Target, a DUF192 domain-containing protein from Terrihabitans: MTVAAQAAGFSPLTIETKSGAHAFQVEVAADDTTRATGLMYRRTLDADKGMLFDFGRTQPVAMWMQNTYVALDMVFILPDGTVHRVEDHTTPLSTRSIESGVDVRYVLELPAGTADRIGIVRGSKVKHAIIGK

Starting minibinder, 63 residues: EFTEEEKELARRGRDAFEETEIAMRDLRDSLDDGEEREEVQEARRPFLKVKDKFVELAIEVLQ

The site consisted mostly of loops, notably the target's stretch from D88 to R96, with E87 on a strand and D116 on a helix. The binder's first helix reached the target's E87, D88, T91, S94 and R96. Its second helix met the target's D88 and D116, then ran past H89, T91 and P92 to Y69. All structures and changes in binding described here were computed, not measured.

When E35->D + R44->F was modeled, the complex was greatly destabilized, and the binder could not be placed reliably. Binder E35 had made no lasting contact, but R44 had formed a salt bridge with the target's D88. Phenylalanine offers a carboxylate neither charge nor a hydrogen bond, making that edit the likelier cause.

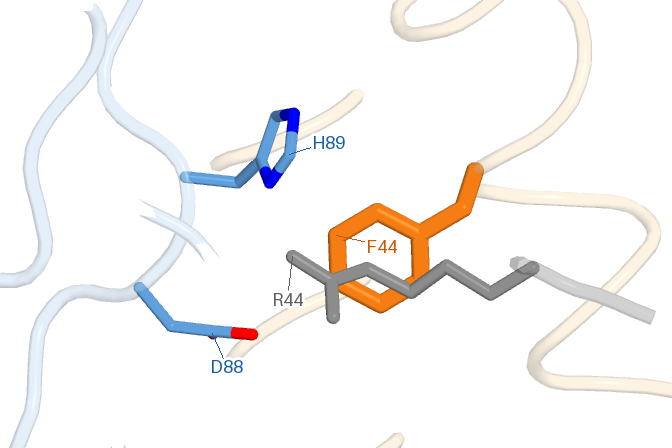
R44->F laid onto the earlier pose near target D88 and H89, with the old side chain gray, the new one orange and target residues blue. Here and below, any dashes link polar atoms that lie close in one sampled model; the text follows the consensus of the predictions, so the two can differ.

For E18->F + D52->A + I59->M, the predicted outlook was strongly negative, again without a dependable pose. Binder E18 had touched the target's T91, hydrogen-bonded to S94 and paired with R96. Binder D52 had hydrogen-bonded to target H89, and I59 had rested against target Y69 and P92. Removing carboxylates from both helices plausibly cost more than nonpolar replacements could repay.

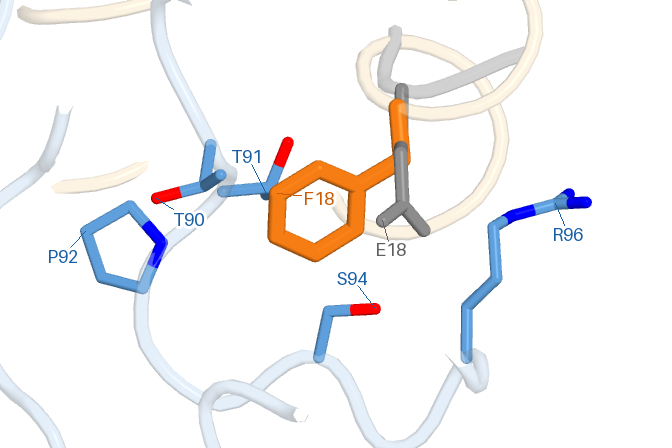
E18->F laid onto the earlier pose near target T91, S94 and R96.

With R25->Y + D33->Q + R45->L in the sequence, predicted affinity was far lower. On the first helix, Y25 lay against the target's V86 and E87 and bonded to the V86 backbone, but gave up the salt bridge to E87. On the second, L45 only grazed target D116. Binder R28 and Q41 also lost their links to target D88 and D116, while loop position 33 stayed uninvolved. These acidic groups appeared to favor charged partners.

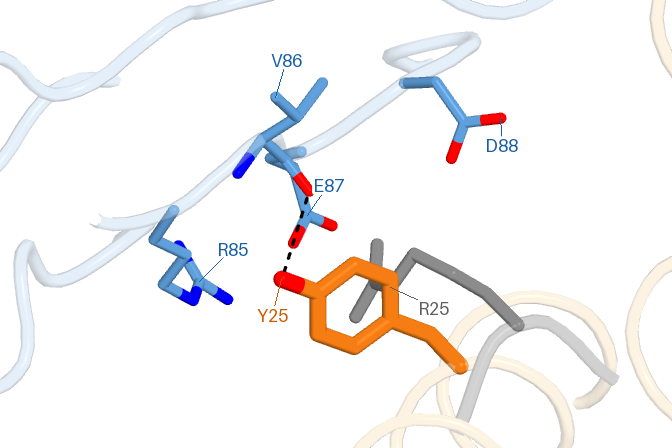
R25->Y beside target V86, E87 and D88.

Introduced into this binder, R25->K + V55->I improved predicted binding. K25 kept the salt bridge with the target's E87 and added a hydrogen bond to the D88 backbone, while the larger I55 still covered target P92. Binder L62 now reached target L93, and E21 no longer crowded the like-charged target D88, although Q41 lost its bond to D116. Either edit could have supplied the gain, and the pair became the working design.

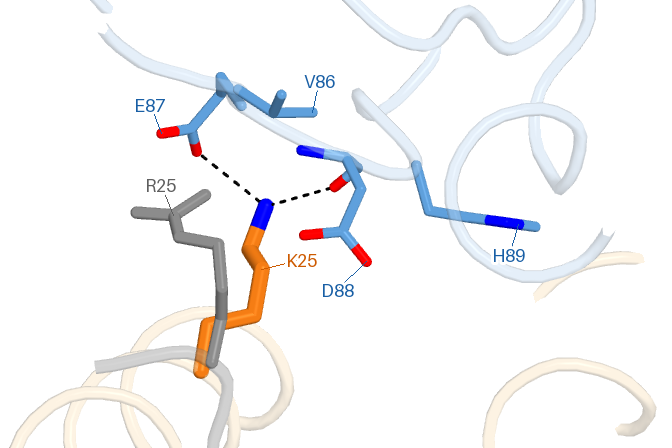
R25->K beside target E87, D88 and H89.

On the prediction, I22->R + K25->R + I55->V made binding about the same, so the working design stood. R25 reached both the target's E87 and the D88 backbone, and V55 stayed on target P92. R22 formed a new salt bridge with target E87, at the price of lying near the positive R96. Since this variant was simply the starting sequence with R22, that arginine seemed to make up for the two reversions.

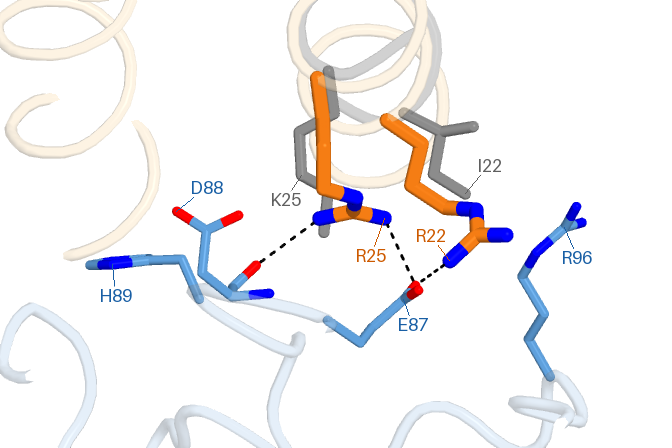
K25->R and I22->R among target E87, D88, H89 and R96.

Modeling I22->V + R44->K + L48->A gave a much less stable complex. V22 still touched the target's R96, but K44 failed to hold D88 and A48 fell short of H89. Binder R28, R45 and D52 lost their polar links to target D88, D116 and H89 as well. Preserving charge at 44 did not preserve its salt bridge here, and the smaller residue at 48 may have loosened the second helix further.

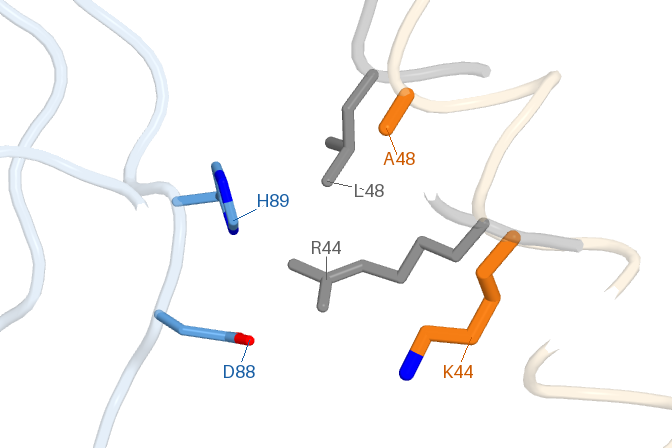
R44->K and L48->A near target D88 and H89.

The computed outlook for E42->R + L48->N + I55->M was positive. All three edits lay on the second helix, where R42, like the glutamate before it, found no regular partner. N48 stayed against the target's H89, and M55 against P92. Farther along, binder I59 and Q63 gained contact with target P92 and Y69. Flexible methionine may have let the helix settle closer, but no edit was tested alone. This became the working design.

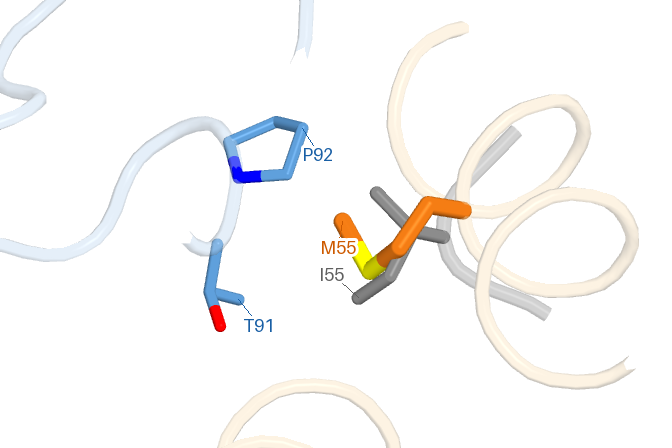
I55->M beside target T91 and P92.

Once R44->Y + P46->D + D52->A was in place, expected affinity fell sharply, and no trustworthy arrangement of the complex emerged. The edits removed binder R44's salt bridge with the target's D88 and D52's hydrogen bond to H89. P46 had no regular target contact, though replacing a proline could reshape the helix. Both variants carrying A52 had now lost their pose, which cast suspicion on that edit without isolating it.

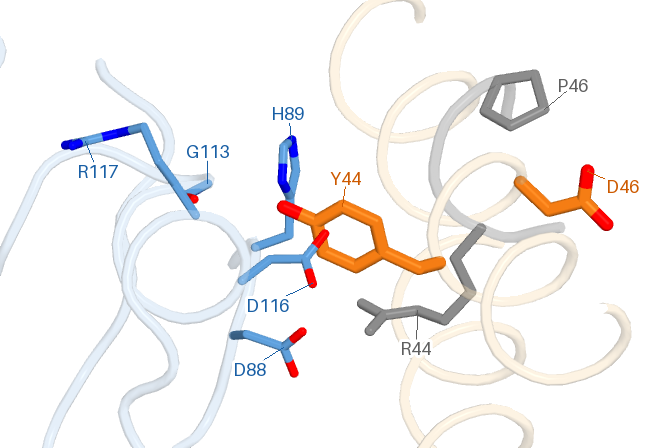
R44->Y and P46->D laid onto the earlier pose near target D88, H89 and D116.

R14->Y + N48->T + K51->N impaired modeled binding. Y14 stayed against the target's T91, exchanging a backbone hydrogen bond at L93 for bonds at P92 and S94, and T48 still met H89. The clearest loss was at binder position 51, where lysine had bonded to target T91 and the H89 backbone and asparagine was apparently too short. Binder M55, L62 and Q63 also let go of target P92, L93 and R43.

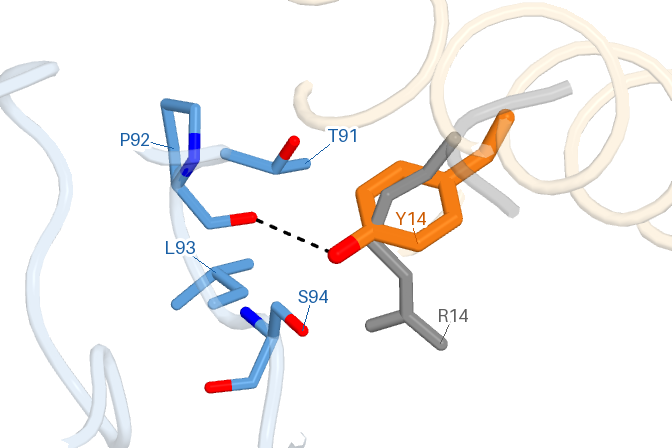
R14->Y along target T91, P92, L93 and S94.

By the calculation, E18->A + R44->P + L62->F made binding far weaker and left the binder's position uncertain. Alanine could not reproduce binder E18's bonds to the target's S94 and R96. Proline removed the salt bridge to target D88 and could also have bent the second helix, while phenylalanine changed the group facing target L93. The damage could not be apportioned.

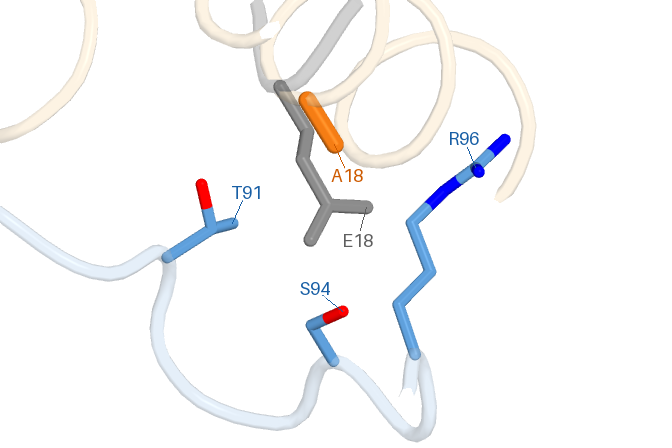
E18->A near target T91, S94 and R96.

When A10->V + E21->A + N48->L was modeled, the complex was essentially unaffected, and the edits were not kept. Binder position 10 made no lasting contact, and E21 had only brushed the target's D88 and H89. L48 lay against target H89 as asparagine had, suggesting that either a polar or a nonpolar group of this size could serve. Binder Q41 regained target D116, while K25 lost its bond to the D88 backbone.

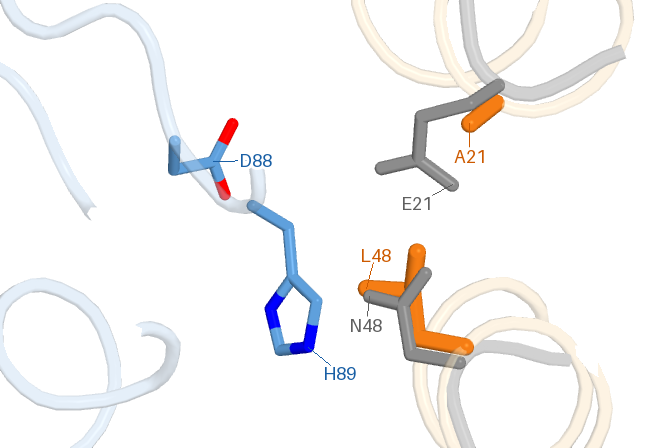
N48->L and E21->A near target D88 and H89.

For E19->D + R44->Y, the predicted outlook was negative. On the first helix, D19 preserved the glutamate's salt bridge with the target's R96. Y44 hydrogen-bonded to target D88, as its hydroxyl allows, but this replaced a charged pair with a neutral donor. That exchange was the more evident cost, and a new bond from binder E21 to target T91 did not offset the loss.

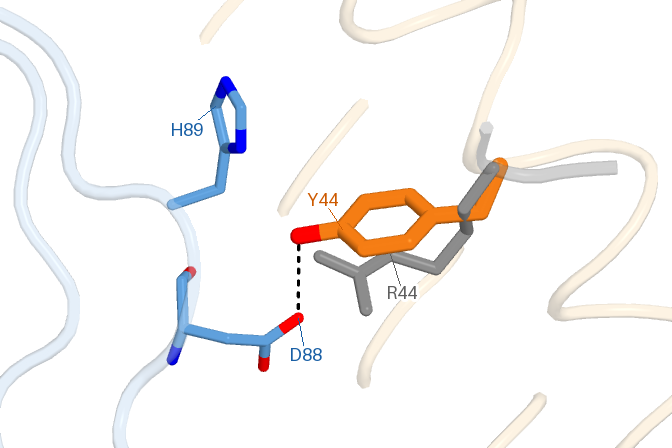
R44->Y beside target D88 and H89.

With E19->Q + K51->R + D52->E, computed affinity was lower. Neutral Q19 only skimmed the target's R96. R51 kept lysine's hydrogen bonds and added one to the backbone of target T90, but E52 no longer held H89, and binder I59 slipped off target P92. The bond to the histidine may have depended on aspartate's shorter reach, since the charge at 52 was unchanged.

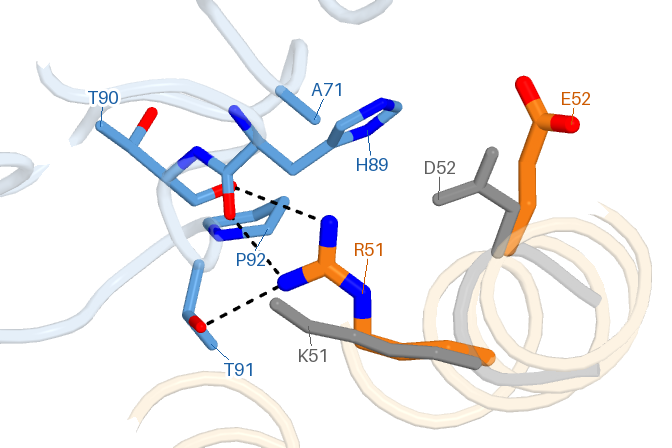
K51->R and D52->E beside target H89, T90 and T91.

In this binder, R28->Y + R45->K + L62->V weakened predicted binding. Y28 abandoned the salt bridge to the target's D88, K45 hardly reached D116, and V62 all but lost L93. Binder K25 picked up a salt bridge to target D88, while Q63 lost its bond to target R43. Each replacement was either uncharged where a charge had paired or shorter than the original, so all three may have contributed.

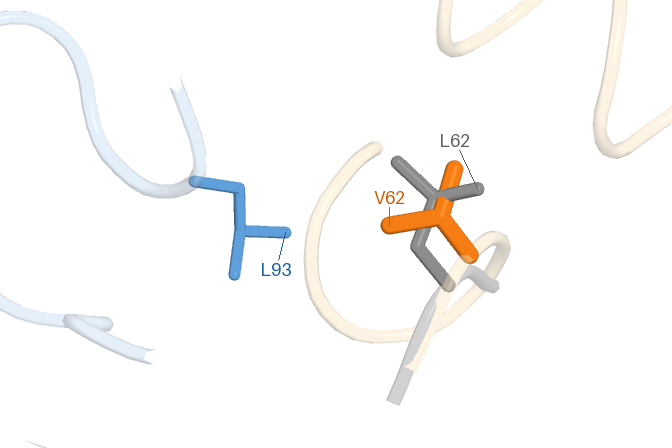
L62->V beside target L93.

According to the prediction, E19->D + I22->E made little difference, and the working design was retained. D19 again paired with the target's R96, and E22 traded isoleucine's nonpolar contact for another salt bridge to it. With binder E18 already there, this arginine may have had little to gain from more negative charge. The tolerance of D19 also pointed to Y44 as the liability in their earlier pairing.

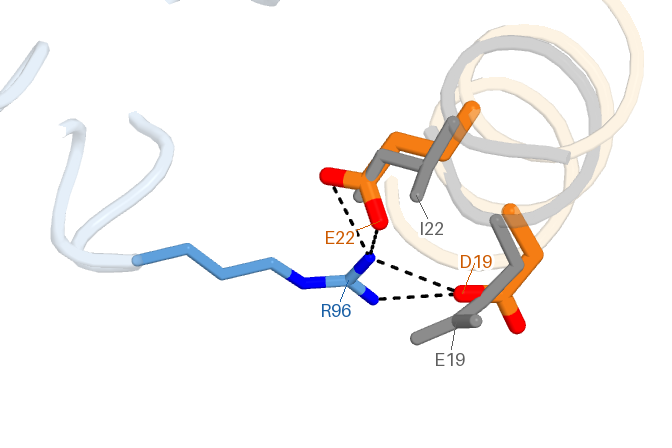
I22->E and E19->D around target R96.

Modeling E18->D + E19->Q + E21->A left the complex about as stable as before, and nothing was carried forward. D18 kept the bonds to the target's S94 and R96 and added a hydrogen bond to T91. Q19 released target R96, and A21 made no contact. Binder R14 and K51 no longer leaned on target T91. A carboxylate of either length thus seemed adequate at 18, and the one at 19 dispensable.

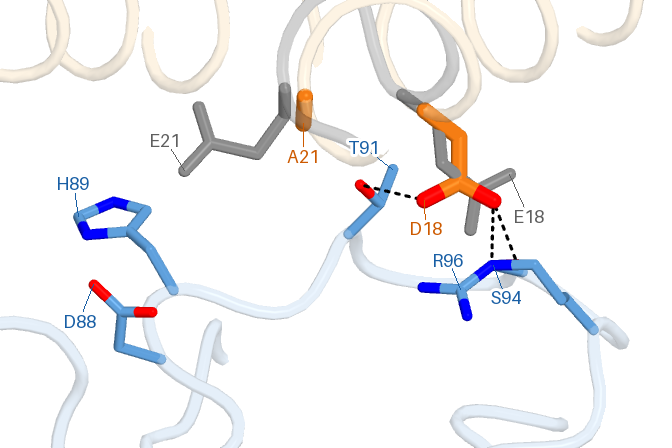
E18->D and E21->A near target H89, T91, S94 and R96.

The modeled outlook for E21->G + R44->Y + I59->V was positive, and the variant became the working design. G21 removed a marginal acidic group near the target's D88. Y44 again hydrogen-bonded to D88, V59 kept target Y69 and L93 while leaving P92, and binder Q41 regained target D116. Since Y44 had appeared in two poorer variants, the gain probably depended on G21, V59 or the combination. The contacts did not settle which.

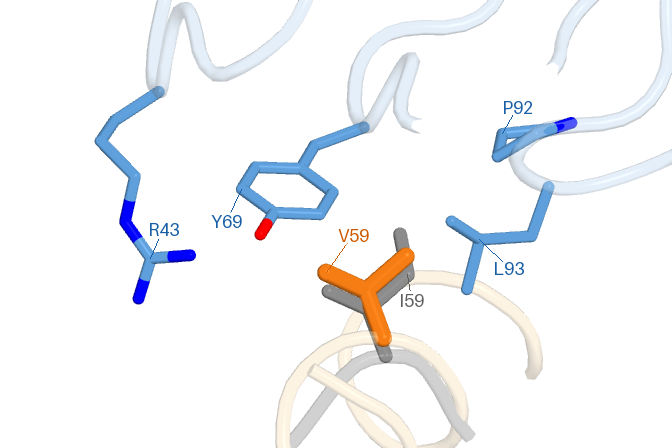
I59->V among target R43, Y69, P92 and L93.

That variant was the best overall, with far better predicted binding than the start and a confidently modeled interface. It carried E21->G + R25->K + E42->R + R44->Y + L48->N + V55->M + I59->V.

Final sequence: EFTEEEKELARRGRDAFEETGIAMKDLRDSLDDGEEREEVQRAYRPFNKVKDKFMELAVEVLQ

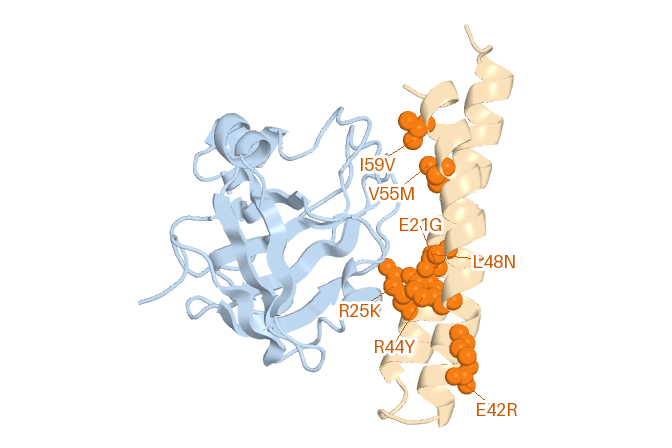
The final complex, with the target pale blue, the binder pale orange and side chains that differ from the start as orange spheres.

The predictions favored meeting the target's acidic E87, D88 and D116 with positive side chains: lysine or arginine at binder position 25, and arginine at 28 and 45. Position 44 held target D88 with arginine, or with tyrosine in a suitable background. Along the target's H89 to R96 loop, they favored a carboxylate at binder 18, a long donor such as lysine at 51, aspartate at 52, and asparagine or leucine at 48, with R14 bonding to the backbone. Nonpolar side chains at binder 55, 59 and 62, finally methionine, valine and leucine, covered the target's P92, Y69 and L93, while E60 and Q63 engaged target R43.

Binder positions 19, 21 and 22 were more forgiving. The predictions disfavored variants that put nonpolar residues at 18, 44, 45 or 52, replaced the basic residues at 25 or 28 with tyrosine, or cut 48, 51 or 62 down to much shorter side chains, and even charge-preserving swaps at 44, 45 and 52 lost their partners. Because the edits came in groups, these preferences remained inferences.